Side-chain edits to an antibody Fv modelled against a Streptomyces NTF2 family protein

A surface that mixes carboxylates, nonpolar side chains and exposed backbone poses a chemical problem: a binder must cover the nonpolar parts while replacing the water it strips from the polar ones. Here that surface belongs to a nuclear transport factor 2 family protein from Streptomyces sp. NBC_01727. All structures and outcomes below are computed predictions, untested by experiment.

Target sequence, possibly a single domain: MTDRHRIIVERYLEAWNATDAILRAKAVASAWDLSGIYNSSMGNAKGHDDLVGLIAGFRARFPGALFHLAGDIHNLDDIISVEWEILYPDCEAPAATGRDIIVVAANDRIQAVHSTFSGAINERVTDPGGQFR

Starting Fv: VH: DVQLQESGPSLVKPSQTLSLTCSVTGDTLLIHRLSWIRKFPGNRLEYMGYVSINGYRKYNPSLKSRISITRDTSKNQYYLDLNSVTTEDTATYYCANYPYLYWGQGTLVTVSA VL: DIVLTQSPATLSVTPGNSVSLSCRASQSVNNFLHWYQQKSHESPRLLIKYASSLLSGIPSRFSGSGSGTDFTLSINSVETEDFGMYFCQQIDQNPVTFGGGTKLEIK

Folding the sequences together gives this model.
């Protein structure tokens, strides 16, 4: 059963998609080890306070967009690989795509994420891009 | 892993509303855009539209006056309503999750008097 | 609407030979083009995303190339399991559109 890896990935996604500062801090604490790290071309973070700040900055770059899986979860032992996309609700094409390698600590908290972005990155600083029908 | 399953009537009379349900089971966190796509006789595929988990909806303009895509978050169900059908709406109807990795098996709907 | 024109409409091939399927867009879709296979009585199966990225679990004999308006799906050494319909799809602009399909059949 892959419940262990699925739960870790779910908590990871919750941290990135949290729009409320209190919920974001809680989601980061639930997903990451105390000394957990994140590395990507968009920024680096170590520890919960840094991670919360990095995610908040990310949300400001992609206002209104959501971070979603773009394929099945793959794992080997304590290493998880996921493909992801960032989608604005009103756009057909993704704002960004990439792959994360997630290293899990013995306590099932994330020890490290190495994130690779692919293709063009389409940020929106002041426009959430939503269109309702 | 997630599973999608279409359900609804296989026969609908002209001028009526075609109503279908897509039921989602498994890792429902993987669903964020639920789309409806139909395949006509002759293998032509047509994108109909979607509803996202945050309630945003977007439709193919060719169907905009007749189509409604909705969801019930408590039931993990998504709905297609297509009004005023004609025999030209005869098709196999699929629900699919963006980026279209997960598809239902499809349900054939025939519109006939 | 962005029109995707697939050619040929039908392609007959002896297993072991290689084929190329064409998809042309009426305007640039950058690399936002996907390829699907649909066998009889099955749902579409995503093979290649973003013109050239092969999905996990798809045989390496499949490959995609192109950008802008001209795209190609290649199958090196066709196997009997490869027969069926092949569709391209653009996701650059609403509405999302599909090509008319190429039927790959045994010669």
């Amino acid at each position: 059963m892959t419940d262990r890896h699925r739960i870790i990935v779910e908590r990871y996604l919750e941290a990135w998609n949290a729009t409320d500062a209190i919920l974001r801090a809680k989601a980061v604490a639930s997903a990451w080890d105390l000394s957990g790290i994140y590395n990507s071309s968009m920024g680096n973070a170590k520890g919960h306070d840094d991670l919360v700040g990095l995610i908040a900055g990310f949300r400001a770059r992609f206002p209104g967009a959501l971070f979603h899986l773009a394929g099945d979860i793959h794992n080997l032992d304590d290493i998880i690989s996921v493909e992801w996309e960032i989608l604005y609700p009103d756009c057909e094409a993704p704002a960004a795509t990439g792959r994360d390698i997630i290293v899990v600590a013995a306590n099932d908290r994330i020890q490290a994420v190495h994130s690779t972005f692919s293709g063009a990155i389409n940020e929106r600083v002041t426009d959430p891009g939503g269109q309702f029908r | 892993d997630v599973q999608l399953q279409e359900s609804g009537p296989s026969l609908v009379k002209p001028s009526q509303t075609l109503s279908l349900t897509c039921s989602v089971t498994g890792d429902t966190l993987l669903i964020h855009r639920l789309s409806w796509i139909r395949k006509f006789p002759g293998n032509r595929l047509e994108y109909m539209g979607y509803v996202s988990i945050n309630g945003y909806r977007k439709y193919n303009p060719s169907l905009k006056s007749r189509i409604s895509i909705t969801r019930d978050t408590s039931k993990n169900q998504y709905y297609l309503d297509l009004n005023s059908v004609t025999t030209e709406d005869t098709a196999t109807y699929y629900c699919a999750n963006y980026p279209y990795l997960y598809w239902g098996q499809g349900t054939l709907v025939t519109v006939s008097a | 609407d962005i029109v995707l024109t697939q050619s040929p409409a039908t392609l007959s091939v002896t297993p072991g030979n290689s084929v190329s399927l064409s998809c042309r867009a009426s305007q640039s879709v950058n690399n936002f083009l996907h390829w699907y296979q649909q066998k009889s009585h099955e749902s579409p199966r995503l093979l290649i995303k973003y013109a050239s990225s092969l999905l996990s679990g798809i045989p390496s004999r499949f490959s995609g190339s192109g950008s802008g308006t001209d795209f190609t799906l290649s199958i090196n050494s066709v196997e009997t399991e490869d027969f069926g319909m092949y569709f391209c799809q653009q996701i650059d602009q609403n509405p999302v559109t599909f090509g008319g399909g190429t039927k790959l059949e045994i010669k």

Residues are numbered sequentially along each chain, not by an antibody convention. Each step makes one edit to the template, the best design so far, which changes only where stated.

The first step is light-chain N31R, at a CDR-L1 position with no stable target contact. As a result of the edit, predicted affinity holds. The arginine only grazes target T97, S118, G119 and A120, apparently finding no acidic partner.

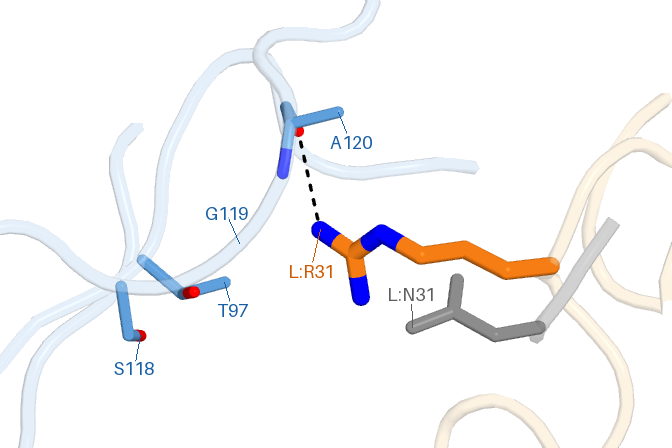
Light-chain N31R near target T97, S118, G119 and A120, with the old side chain gray, the new one orange and target residues blue. Dashes in these pictures mark polar contacts in a single prediction; the text follows the consensus of the predictions, so the two can differ.

Light-chain D92A replaces a CDR-L3 aspartate that brushes target E92 and A93. Binding is modelled for this variant, and the result is a gain over the template. The alanine makes no lasting contact, but light-chain I91 now packs against target E92 and light-chain N94 gains a backbone hydrogen bond with it. Removing a negative charge beside that glutamate probably relieves repulsion. This variant becomes the template.

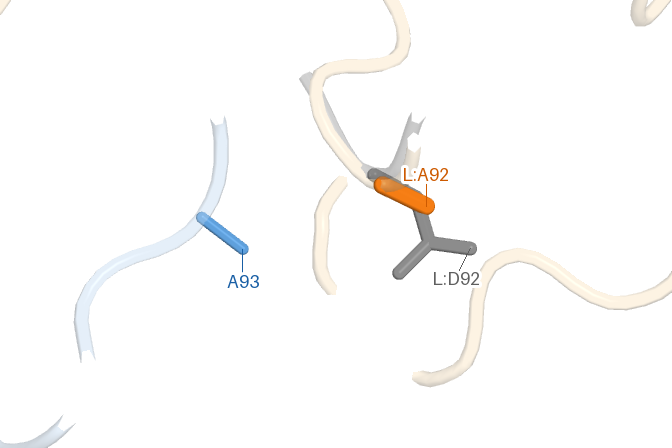
Light-chain D92A with target A93.

Light-chain Y50T alters a CDR-L2 tyrosine that hydrogen-bonds to target E85 and lies against E85, P94 and T97. The variant is predicted to bind more loosely than the template. Threonine keeps none of these contacts, presumably because it is too short to span the gap.

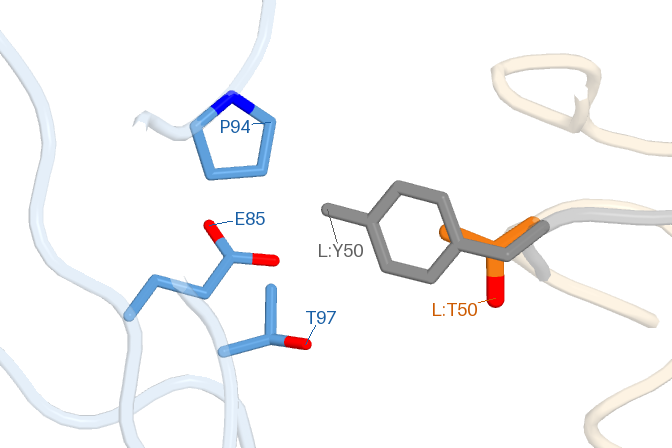
Light-chain Y50T with target E85, P94 and T97.

Light-chain S56E, also in CDR-L2, changes a serine with no regular partner on the target. With this edit, computed affinity stays level. The glutamate packs against and hydrogen-bonds to target H74, but a bond at the rim may be worth little more than the water it displaces.

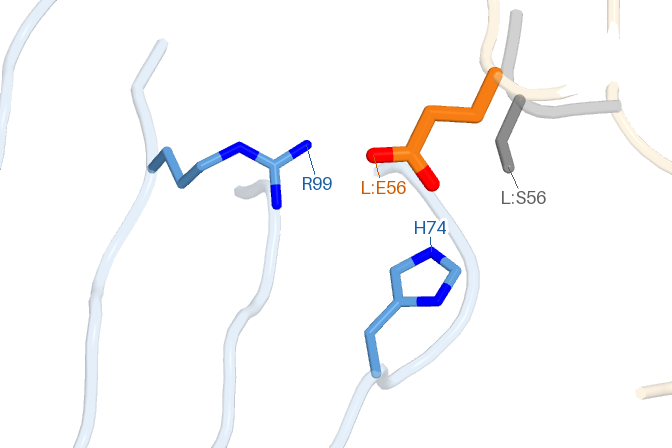
Light-chain S56E with target H74 and R99.

Heavy-chain N54L replaces a CDR-H2 asparagine in marginal contact with target L66 and P89. The modelled result is parity with the template. Leucine rests on target L66, a reasonable nonpolar match, while light-chain I91 loses its packing on target E92; these small changes may cancel.

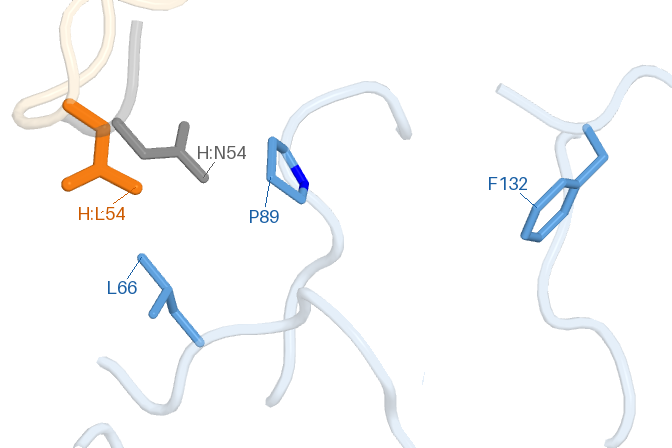
Heavy-chain N54L with target L66, P89 and F132.

Light-chain F32I exchanges the CDR-L1 ring that covers target A93 and P94. The variant is expected to bind less tightly than the template. Isoleucine only skims A93 and leaves P94, suggesting that this spot needs the reach and flat face of a ring as well as hydrophobicity.

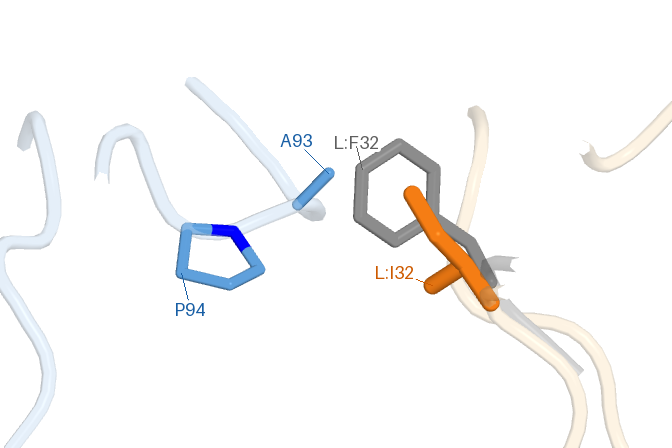
Light-chain F32I with target A93 and P94.

Heavy-chain R33Q edits a CDR-H1 arginine that lies on target L87 and hydrogen-bonds to the backbone of Y88, P89 and C91. As a result, predicted affinity falls sharply. Glutamine scarcely reaches those three residues. A long side chain with several donors can engage multiple carbonyls at once, which a shorter amide probably cannot.

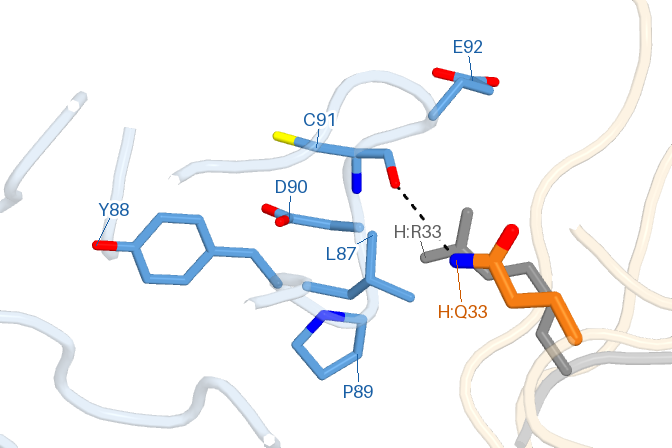
Heavy-chain R33Q with target L87 through E92.

Light-chain K49H changes a framework lysine that forms a salt bridge with target E83 and a hydrogen bond to the A70 backbone. Modelled binding shows a large loss relative to the template. The complex cannot be placed with confidence, so the new contacts are unknown. Histidine, shorter and mostly neutral, is plausibly unable to serve both partners.

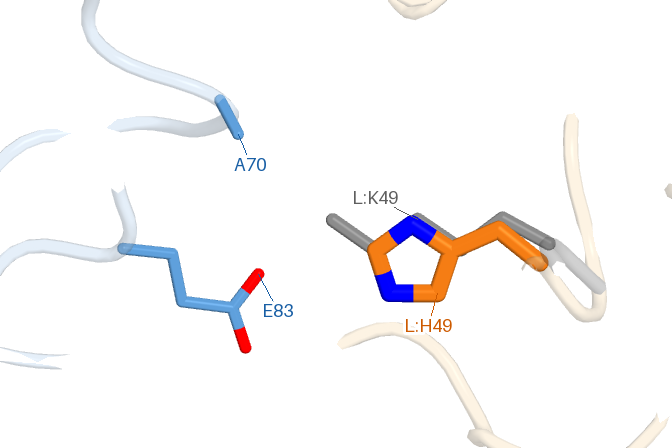
Light-chain K49H with target A70 and E83.

Heavy-chain L29A trims a CDR-H1 leucine seated against target E10, L13 and L69. The variant is predicted to be a looser binder than the template. Alanine retains only E10, so the likely cost is the nonpolar packing against the two target leucines.

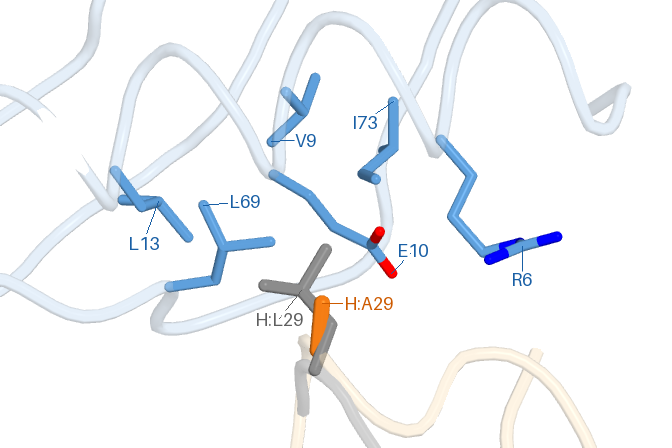
Heavy-chain L29A with target R6, V9, E10, L13, L69 and I73.

Heavy-chain H32L replaces a CDR-H1 histidine that rests against target L66 and H68. Following this edit, computed affinity drops steeply. Leucine still touches target H68 and trades L66 for L87, which hardly explains so large a loss. The flat, polar imidazole may matter, since it hydrogen-bonds to H68 in the starting model.

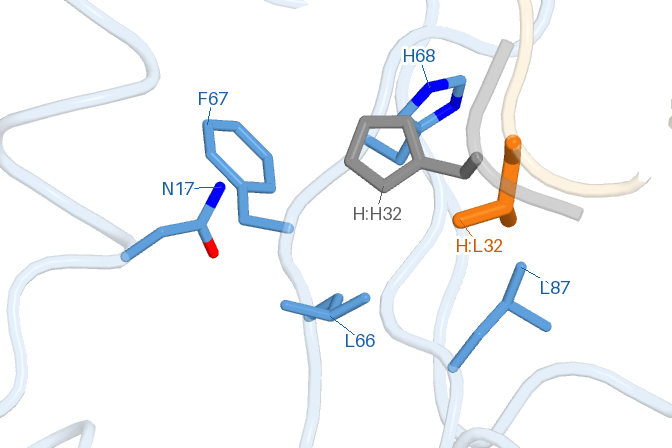
Heavy-chain H32L with target L66, H68 and L87.

Light-chain K49P returns to the lysine that links target E83 and the A70 backbone. The predicted result is a large loss against the template. Proline holds no stable target contact and may also distort the framework strand. Like histidine, it lacks a long, positively charged arm, the likely requirement here.

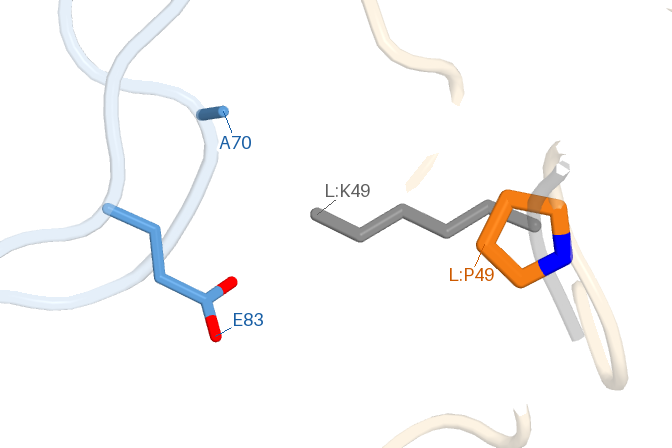
Light-chain K49P with target A70 and E83.

Heavy-chain Y98W edits a CDR-H3 tyrosine that packs against target H68, E85 and L87 and hydrogen-bonds to E85. The variant is expected to bind more weakly than the template. Tryptophan settles into no consistent contact, perhaps because its wider ring fits poorly and cannot present a donor to E85.

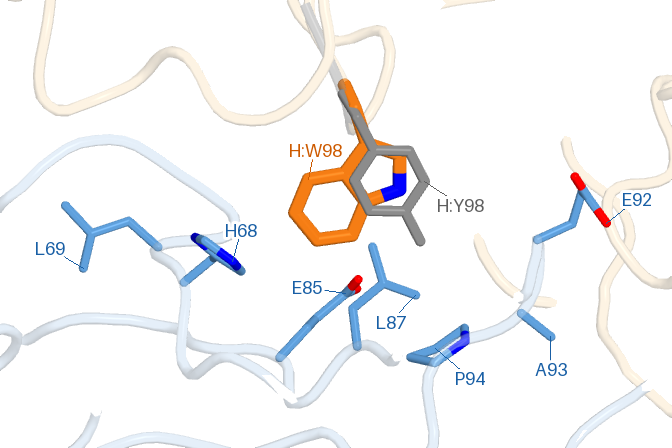
Heavy-chain Y98W with target H68, E85, L87 and E92.

Light-chain Y50V revisits the tyrosine that spans target E85, P94 and T97. As a result of the edit, predicted affinity decreases greatly. No reliable pose emerges, so it is unclear why valine fares worse than threonine. Both results suggest that a short, branched side chain cannot stand in for this ring.

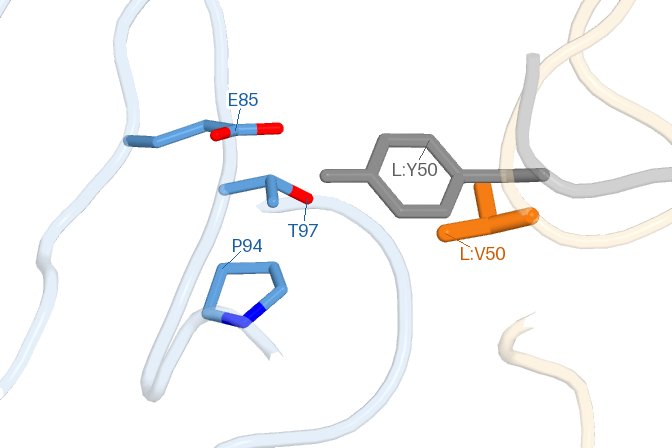
Light-chain Y50V with target E85, P94 and T97.

Heavy-chain Y56L changes a CDR-H2 tyrosine lying on target P89 and D90. Modelled binding comes out about even with the template. Leucine keeps the P89 contact and gives up D90, so nonpolar cover for the proline appears to be enough.

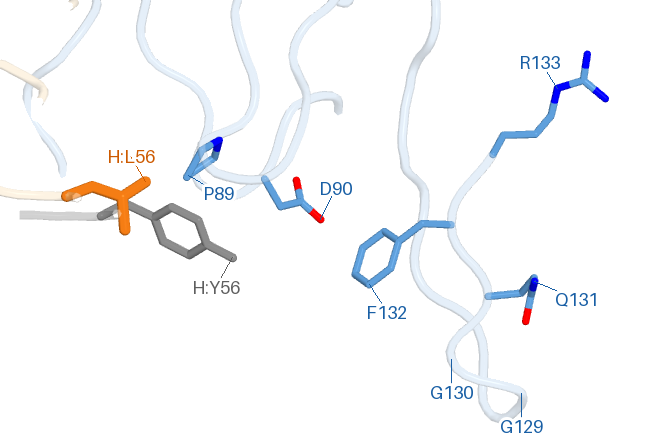
Heavy-chain Y56L with target P89, D90 and G129 through R133.

Heavy-chain Y98R again replaces the tyrosine that meets target H68, E85 and L87. The variant is predicted to bind more tightly than the template. Arginine packs against target E85 and L87, forms salt bridges with E85 and E92, and hydrogen-bonds to the E92 backbone. Heavy-chain R33 also gains a salt bridge to target E92. A flexible cation between two carboxylates seems to outweigh the losses elsewhere: the salt bridges from heavy-chain D27 and K58 to target R6 and E92, respectively, and the hydrogen bond from light-chain Y50 to target E85. This variant becomes the template.

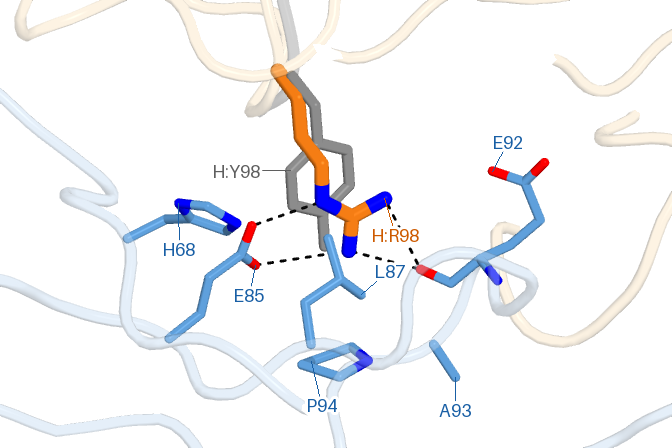
Heavy-chain Y98R with target H68, E85, L87 and E92.

Heavy-chain R33L edits the arginine that now pairs with target E92 in addition to contacting L87 and the backbone of Y88, P89 and C91. With this edit, computed affinity falls a long way. Leucine lies instead against target L66 and H68 and can make none of the polar bonds. Together with the glutamine result, this points to a need for both reach and multiple donors.

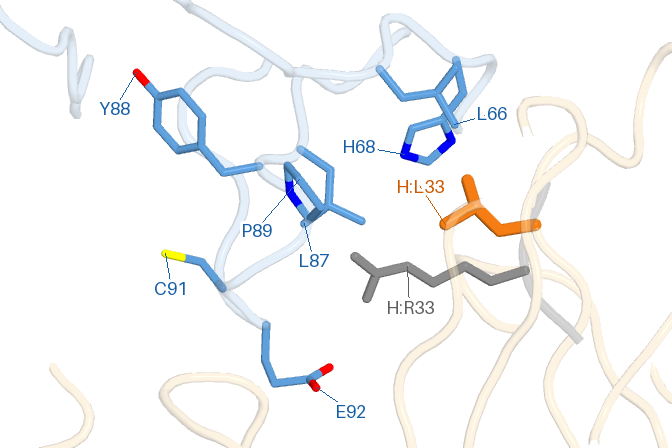
Heavy-chain R33L with target L66, H68, L87, Y88, P89, C91 and E92.

Light-chain N94R replaces a CDR-L3 asparagine that only lightly touches target E92 in the present template. The predicted result is parity. Arginine packs against the glutamate without forming a salt bridge, possibly because heavy-chain R33 and R98 already satisfy that charge.

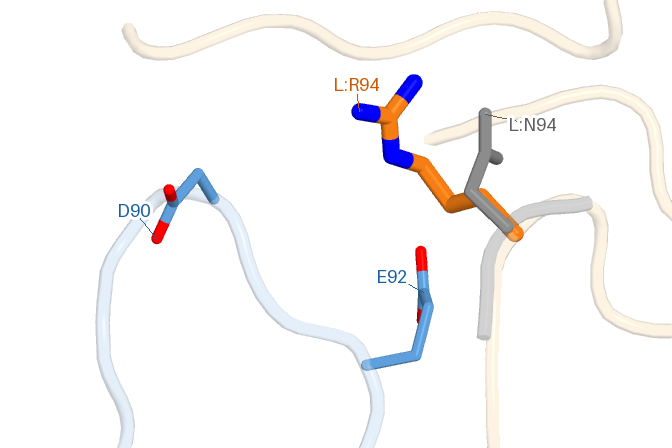
Light-chain N94R with target D90 and E92.

The best design overall carries light-chain D92A and heavy-chain Y98R. It is predicted to bind far better than the starting Fv, and its interface is modelled with confidence.

Final Fv: VH: DVQLQESGPSLVKPSQTLSLTCSVTGDTLLIHRLSWIRKFPGNRLEYMGYVSINGYRKYNPSLKSRISITRDTSKNQYYLDLNSVTTEDTATYYCANRPYLYWGQGTLVTVSA VL: DIVLTQSPATLSVTPGNSVSLSCRASQSVNNFLHWYQQKSHESPRLLIKYASSLLSGIPSRFSGSGSGTDFTLSINSVETEDFGMYFCQQIAQNPVTFGGGTKLEIK

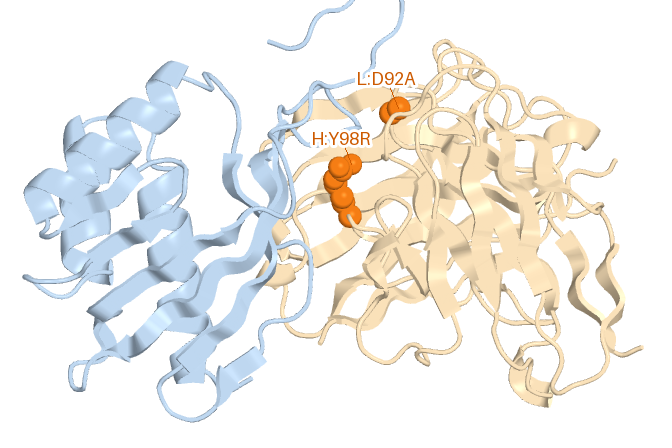
The whole final complex, with the target pale blue, the binder pale orange and side chains that differ from the start as orange spheres.

The predictions favor long, positively charged side chains aimed at this target's carboxylates and exposed backbone. Heavy-chain R33 serves the backbone of target Y88, P89 and C91, heavy-chain R98 bridges target E85 and E92, and light-chain K49 joins target E83 to the A70 backbone. Around these they favor rings at light-chain F32 and Y50 over target P94, a full-sized nonpolar side chain at heavy-chain L29 against the target helix and L69, and histidine at heavy-chain position 32 beside target H68. Heavy-chain position 56 accepts either tyrosine or leucine over target P89.

They disfavor an acid at light-chain position 92, tryptophan at heavy-chain position 98, and shorter or uncharged replacements for heavy-chain R33 and light-chain K49. Added rim contacts, and arginines that find no salt bridge, bring no predicted gain.